User: The surface this antibody Fv covers is a patchwork of loops, strands and helices on a PH domain-containing protein from green plants.

The target sequence is: MESFTSYFMGKTKEPEGKIEFWNNPERSGWLMKQGEFIKTWRRRWFVLKQGRIFWFKEQQLTPYSKPRGVIPVGGCLTVKGAEDVLNKQFAFELSTNRDTMYFIADTDKEKEDWINAIGRSIVRHSRSVTDDEVLDYDSKRAS

The starting binder is: VH: QITLKESGPTLVKPTQTLTLTCTFSGFSDPIFDVEASWIRQPPGKALEWLALILDDNLKANNPSLKSRLTVTKDTSKNQVVLTMTNMDPVDTATYYCARFTRRHYLAYWGQGTLVTVSS VL: DIQMTQSPSSLSTSVGDRVTITCRASQGIGKKLAWYQQKPGKAPKLLIYEADSLQSGVASRFSGSGSGTDFTFTISSLQPEDVATYFCQQLKSLPFTFGQGTKLEIK

A model of the two together, with the target as the first chain:
Amino acid sequence: MESFTSYFMGKTKEPEGKIEFWNNPERSGWLMKQGEFIKTWRRRWFVLKQGRIFWFKEQQLTPYSKPRGVIPVGGCLTVKGAEDVLNKQFAFELSTNRDTMYFIADTDKEKEDWINAIGRSIVRHSRSVTDDEVLDYDSKRAS
Amino acid sequence: QITLKESGPTLVKPTQTLTLTCTFSGFSDPIFDVEASWIRQPPGKALEWLALILDDNLKANNPSLKSRLTVTKDTSKNQVVLTMTNMDPVDTATYYCARFTRRHYLAYWGQGTLVTVSS
Amino acid sequence: DIQMTQSPSSLSTSVGDRVTITCRASQGIGKKLAWYQQKPGKAPKLLIYEADSLQSGVASRFSGSGSGTDFTFTISSLQPEDVATYFCQQLKSLPFTFGQGTKLEIK
Repeated sequence: MESFTSYFMGKTKEPEGKIEFWNNPERSGWLMKQGEFIKTWRRRWFVLKQGRIFWFKEQQLTPYSKPRGVIPVGGCLTVKGAEDVLNKQFAFELSTNRDTMYFIADTDKEKEDWINAIGRSIVRHSRSVTDDEVLDYDSKRAS
Repeated sequence: QITLKESGPTLVKPTQTLTLTCTFSGFSDPIFDVEASWIRQPPGKALEWLALILDDNLKANNPSLKSRLTVTKDTSKNQVVLTMTNMDPVDTATYYCARFTRRHYLAYWGQGTLVTVSS
Repeated sequence: DIQMTQSPSSLSTSVGDRVTITCRASQGIGKKLAWYQQKPGKAPKLLIYEADSLQSGVASRFSGSGSGTDFTFTISSLQPEDVATYFCQQLKSLPFTFGQGTKLEIK
């Protein structure tokens, strides 16, 4: 298994290097995420930082924590409510030109706060996405 | 270096239950975090996906096998285990285990083990 | 289930030739497609993932293209060691089905 540092750094050309997801996130919290292989709902700790959304099995993060997935927001087109589409309270979606991902927050306030935070991040980072930055997006398999 | 090795019986009789193990070596991740599949290939025929097990023990089986399959992880032995009930001569095949990358493509395969089902 | 149909089923050509193998999915799979090489008595080896991305350690003469239902695998200049059977696999939806394979031989 390649080290965590090797996993992330091999794909960027900028001096940004490793994103410190364990420090000062723009937003963090628990969300239910729908799996891609098996369409079941799994609770994950989410972190928004520097134009990326990370998720983890556990809330306690260190520099050595290994995210279960990463989504660069710059490749995302929309984030919006999805309660009608899923017939589930506090559901929202995040769309790219390839896929739509679904999430359920614990409250309506958390849903709206996540939508707004991700929406602002999409606008801020929409020009920085490359194919390399969406690799983990395509490799995520949670059910 | 990551390696996978299938082990188990090479000959079973019809109606018996097959148990195969896939042993993972050369990595530091706990087996709980491993995402893997079982695939088989009858002699001279196409590959058939059998089952998967994900990083939190979530599982799926090929529906064509009518729930004959059970896939589990044995954390004490660093193994993924396939159990297949009611074996039949048509199940004669080479059985492979394979590990998903983080992009969920099967980049690491075991050497395979031929299982023959006959009286 | 999504069926994967490969063409041709076998191919015989000369060293240095360009080789093209196609794979058609019975319904749209985006780019969720892999290509494998399998030599006799060996496990499949992943060559191409996500339809067009080269797996680490794989020679640059191998490439893939396509999206949706129609996919192409190419060897730009056939080498003797490329004699094998080649398979596609969709990874869009369960069950993750394989093509029937294309046997490649050298004249």

What does that surface offer?

Advisor: It mixes basic residues, such as Arg42, Arg44, Lys57 and Arg68, with hydrophobic Phe37 and Ile38 and acidic Glu36 and Asp99. All structures and binding outcomes here are computed predictions, not measurements. Binder residues are marked VH or VL, and numbering is sequential along each chain.

User: What happens to binding in the first trial, VH Asp55Trp?

Advisor: It is predicted to go down. A small acid in CDR-H2 becomes a bulky aromatic, but neither version has a reliable pose, so no contact explains the drop. The start remains the running best.

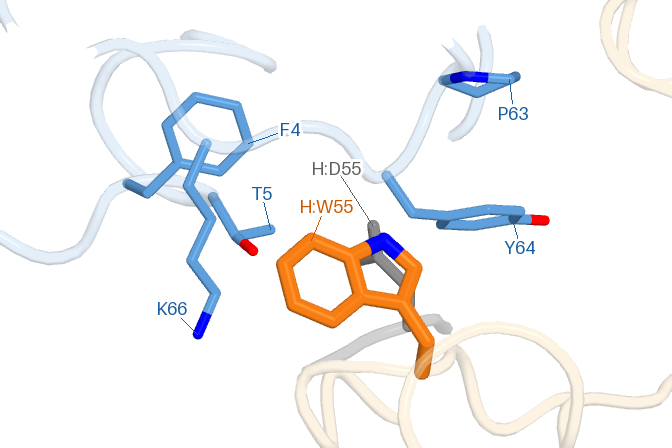
VH Asp55Trp is shown near target Phe4, Tyr64 and Lys66, with the old binder overlaid on the new pose, the old side chain gray, the new orange and target residues blue. Only one of the repeated predictions is pictured each time, with dashes for its possible hydrogen bonds; a bond that most other predictions lack is treated as absent in the text.

User: How do you rate VH His104Gly?

Advisor: Harmful to predicted binding. Glycine removes a ring from CDR-H3 and may loosen the loop, though the binder's placement is too uncertain to confirm that.

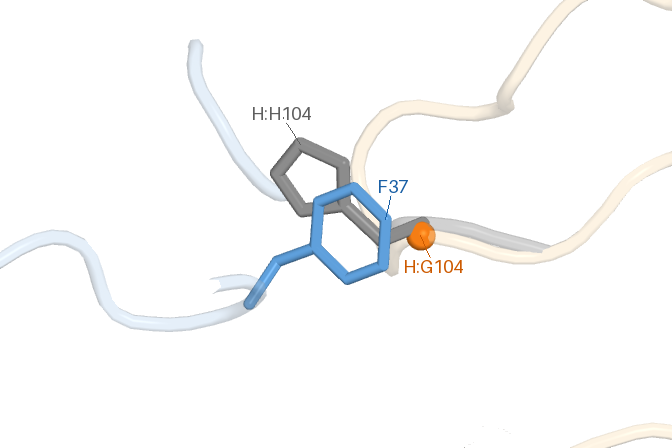
VH His104Gly is overlaid beside target Phe37.

User: Do VH Leu58Ile and VH Arg103Gly together make a weaker or a stronger binder?

Advisor: A weaker one, by prediction. One moves a hydrophobic branch in CDR-H2, and the other removes a positive charge from CDR-H3. Their effects cannot be separated, and there are no dependable contacts to compare.

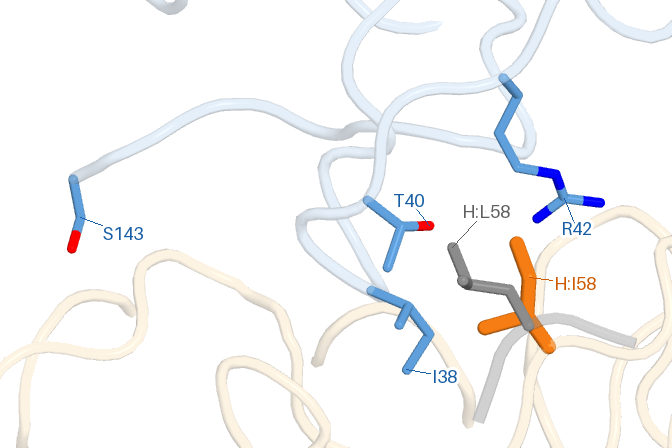
VH Leu58Ile appears with target Ile38, Thr40 and Arg42.

User: Should I expect VH Leu54Phe to leave binding intact, or change it?

Advisor: Expect a change for the worse. This CDR-H2 side chain stays hydrophobic but grows larger and flatter. The docking remains unresolved, and so does the cause.

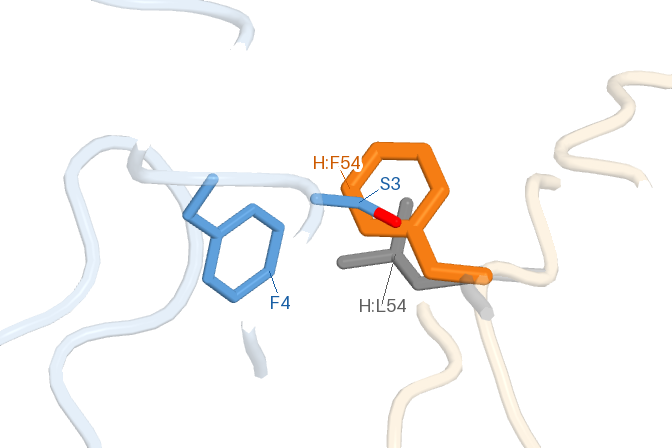
VH Leu54Phe is overlaid near target Ser3 and Phe4.

User: Is VH Asp33Tyr with VL Lys32Asp a gain-of-affinity pair?

Advisor: No, it reduces predicted affinity. CDR-H1 loses an acid while a CDR-L1 charge reverses. With no trustworthy pose and no separate trials, neither can be singled out.

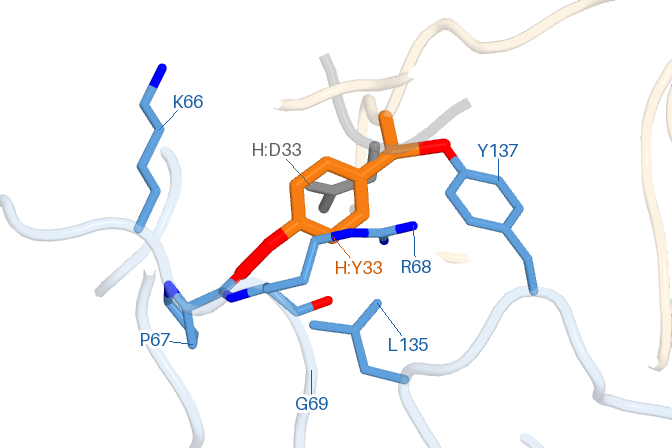
VH Asp33Tyr is overlaid near target Lys66, Pro67 and Arg68.

User: What happens to binding with VH His104Asp?

Advisor: It likely falls, according to the prediction. A short acid replaces the largely neutral ring, and again no settled interface shows why that matters.

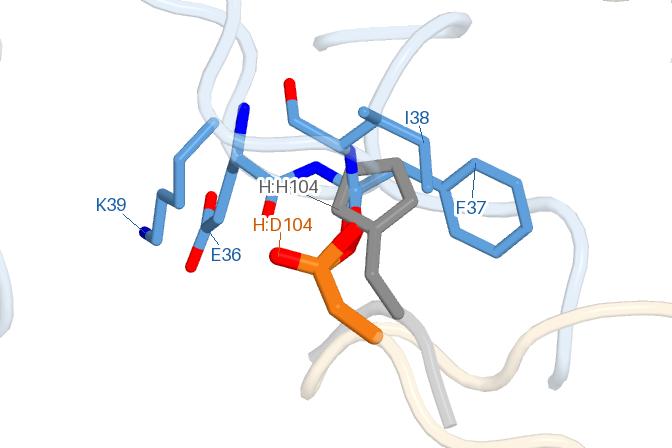
VH His104Asp is overlaid beside target Glu36, Phe37, Ile38 and Lys39.

User: Rate VH His104Phe as a modification.

Advisor: Most likely harmful to modelled binding. Phenylalanine keeps a flat ring but lacks histidine's hydrogen-bonding nitrogens. Aromatic character alone therefore seems insufficient, though the contacts are uncertain.

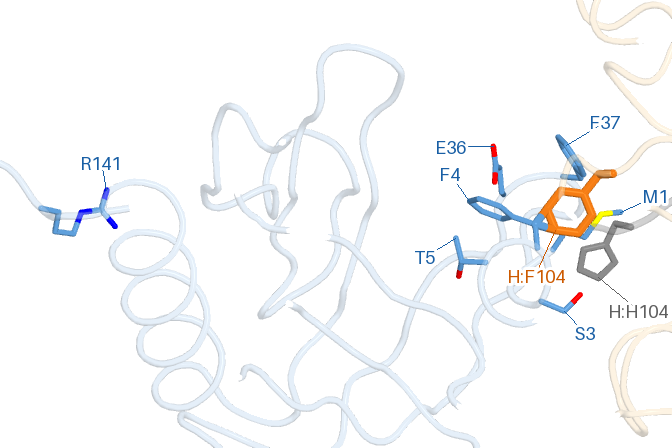
VH His104Phe appears with target Phe4, Glu36 and Phe37.

User: Does VH His104Glu weaken or strengthen the binder?

Advisor: It is predicted to weaken it, still without a clear pose. Glycine, phenylalanine and both acids all trail histidine, suggesting that its particular shape and polarity suit this position.

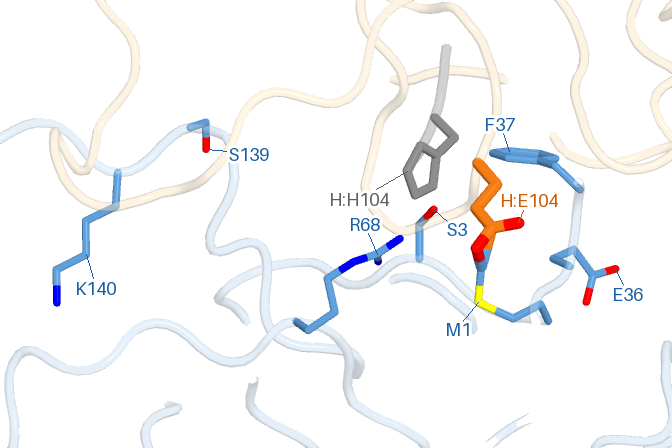
VH His104Glu appears with target Glu36, Phe37 and Arg68.

User: Should I expect VH Leu58Tyr plus VH His104Glu to change binding?

Advisor: Yes, for the worse in the prediction. Adding a polar aromatic in CDR-H2 does not lift the glutamate variant above the start, and no firm contacts emerge. Nothing has been carried forward so far.

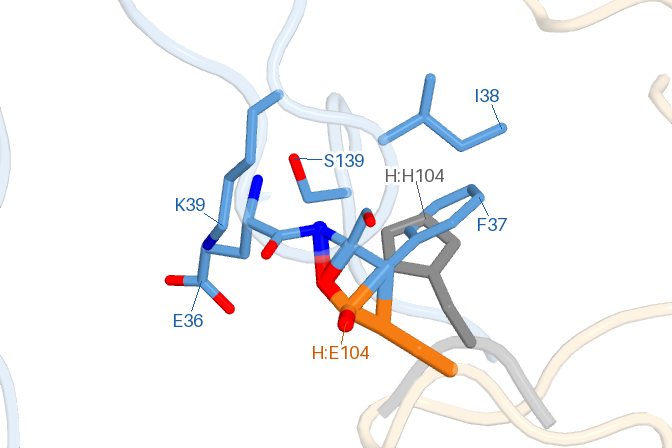
VH His104Glu is overlaid near target Glu36, Phe37, Ile38 and Lys39.

User: Is VH Arg102Leu with VH Arg103Asn a gain-of-affinity pair?

Advisor: Yes, predicted affinity improves greatly, and this becomes the running best. The binder now takes a definite pose. In CDR-H3, VH Leu102 rests against target Tyr137, Asp138 and Arg141, with a backbone hydrogen bond to Asp138, while VH Asn103 lies against target Val134.

Removing two neighboring positive charges plausibly eases the approach to a surface rich in arginine and lysine, and leucine adds a nonpolar packing surface. The credit belongs to the pair, since neither substitution is tried alone.

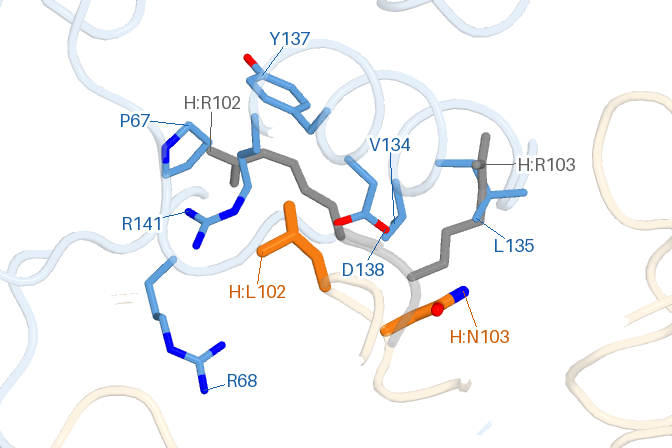
VH Arg102Leu and Arg103Asn appear with target Val134, Tyr137, Asp138 and Arg141.

User: What happens to binding when VH Leu54Asp is added?

Advisor: It is predicted to go up, and the substitution joins the running best. VH Leu54 sits against target Ile38, whereas the aspartate forms a salt bridge with target Arg42. The binder also moves: VH Leu102 gains packing against target Arg68, while VH Thr101 and VH Asn103 lose theirs against target Asp138 and Val134, respectively.

Charge pairing seems more useful here than hydrophobic bulk. That fits phenylalanine's poorer showing at this position, although that trial uses the starting design.

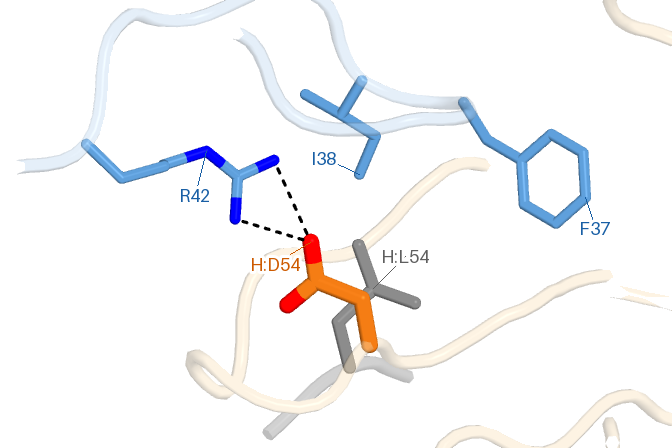
VH Leu54Asp appears with target Phe37, Ile38 and Arg42.

User: How do you rate VH Ser28Thr with VL Phe96Arg?

Advisor: Very harmful to predicted binding, so neither is kept. In CDR-H1, VH Ser28 lies against target Arg141, while threonine only grazes target Lys66 in an altered pose. In CDR-L3, VL Phe96 contacts target Phe37, and so does its replacement. Trading an aromatic partner for a charge beside that hydrophobic ring could be costly, but the trial does not isolate it.

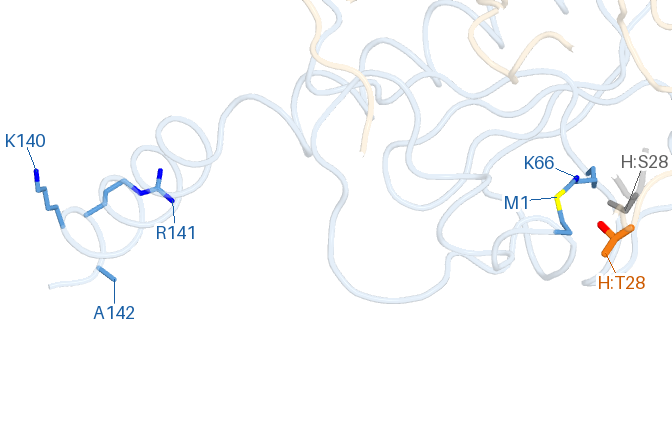
VH Ser28Thr appears with target Lys66, Lys140 and Arg141.

User: Do VH Asp55Phe and VH Phe100Pro make the binder weaker or stronger?

Advisor: Far weaker, by prediction, and the running best stands. VH Asp55 packs against target Arg68, forms a salt bridge with it, and makes a backbone hydrogen bond to target Lys57. VH Phe100, in CDR-H3, meets target Phe37. After the substitutions, the binder can no longer be placed reliably. Losing the charge pair, losing the aromatic contact or constraining the loop with proline could each contribute.

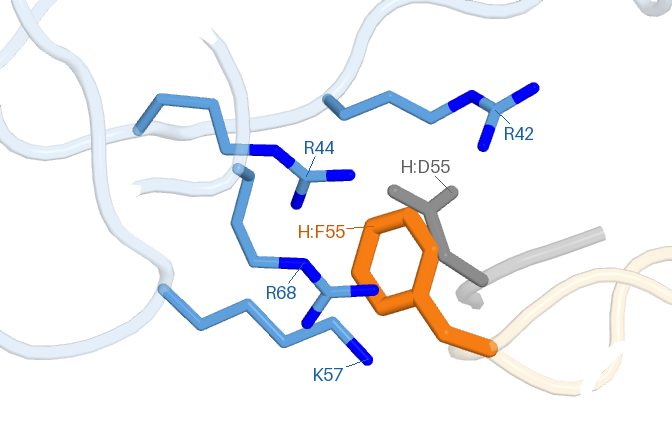
VH Asp55Phe is laid onto the earlier pose near target Arg42, Arg44, Lys57 and Arg68.

User: Should I expect VH Asn103Gly to leave binding intact, or change it?

Advisor: Expect a change for the worse, so asparagine stays. It only brushes target Asp131, Val134 and Leu135, and glycine just reaches target Phe8 as the binder repositions. Such faint contacts explain little; extra flexibility in CDR-H3 is one possible cause.

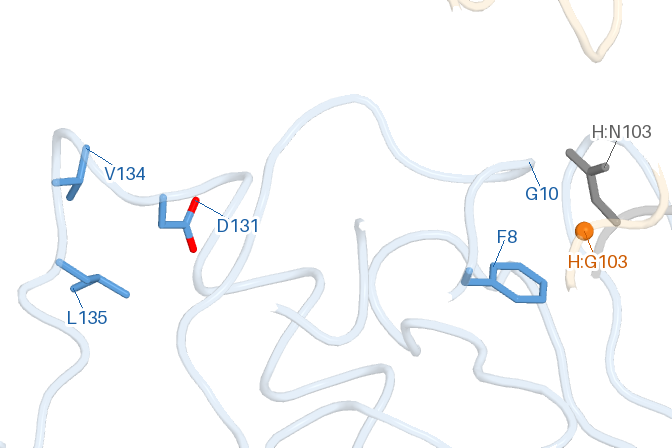
VH Asn103Gly appears with target Phe8, Asp131, Val134 and Leu135.

User: Is VL Lys31Tyr a gain-of-affinity substitution?

Advisor: Yes, computed affinity improves, and it is carried forward. The CDR-L1 lysine has no consistent partner, whereas tyrosine lies against target Arg98. An uncharged ring probably suits that arginine better than another positive charge. The pose adjusts too: in CDR-L2, VL Glu50 moves its packing from target Arg98 to Tyr7, and VL Asp52 gains a salt bridge with target Lys11. Some of the benefit may come from that rearrangement.

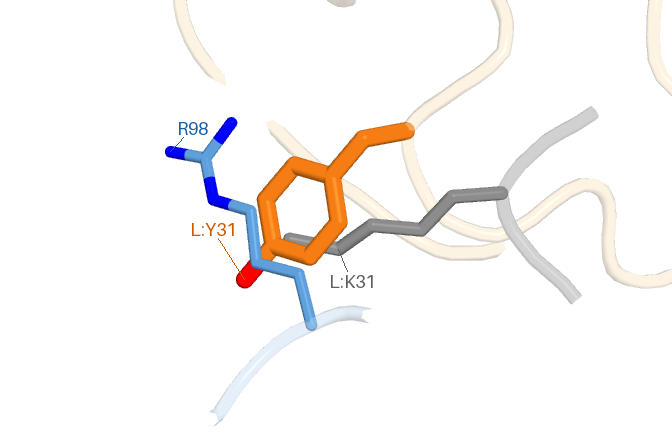
VL Lys31Tyr appears with target Arg98.

User: Which design ranks best overall?

Advisor: The one carrying VH Leu54Asp, VH Arg102Leu, VH Arg103Asn and VL Lys31Tyr. It ranks far above the start and has a confidently predicted interface.

Its sequence is: VH: QITLKESGPTLVKPTQTLTLTCTFSGFSDPIFDVEASWIRQPPGKALEWLALIDDDNLKANNPSLKSRLTVTKDTSKNQVVLTMTNMDPVDTATYYCARFTLNHYLAYWGQGTLVTVSS VL: DIQMTQSPSSLSTSVGDRVTITCRASQGIGYKLAWYQQKPGKAPKLLIYEADSLQSGVASRFSGSGSGTDFTFTISSLQPEDVATYFCQQLKSLPFTFGQGTKLEIK

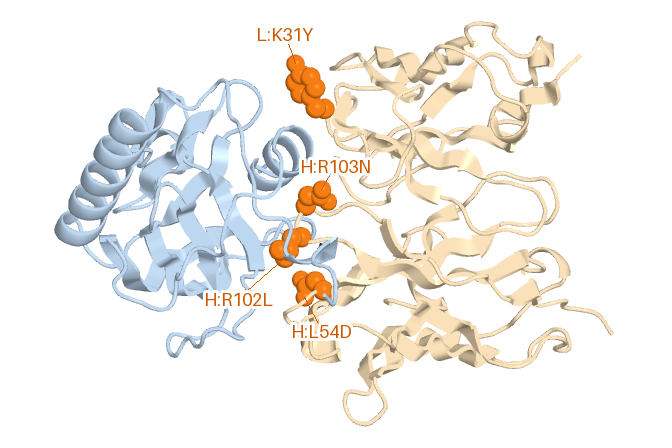
The whole complex shows the target in pale blue and the binder in pale orange, with side chains that differ from the start as orange spheres.

User: What does this target want from a binder?

Advisor: The predictions favor acids facing its basic patch. VH Asp33, Asp54, Asp55 and Asp56 share salt bridges across target Arg42, Arg44, Lys57 and Arg68. Elsewhere, VL Asp52 pairs with target Lys11 and Arg98, and VL Lys32 complements target Glu36.

They also favor hydrophobic and aromatic cover. VH Leu52, Phe100 and His104 join VL Leu91 and Phe96 around target Phe37, while VH Leu52, Leu58 and Ala60 cover target Ile38. Many of these roles rest on modelled contacts alone.

Uncharged residues are preferred at three initially basic positions: VH Leu102 against target Arg68, VL Tyr31 against target Arg98, and VH Asn103, which now makes a backbone hydrogen bond to target Ser6.

The predictions discourage glycine at VH 103, the tested replacements of VH His104, and large aromatics at VH 54 or 55. Less certainly, because the evidence comes from paired substitutions, they argue against putting arginine or proline in place of the binder's phenylalanines around target Phe37.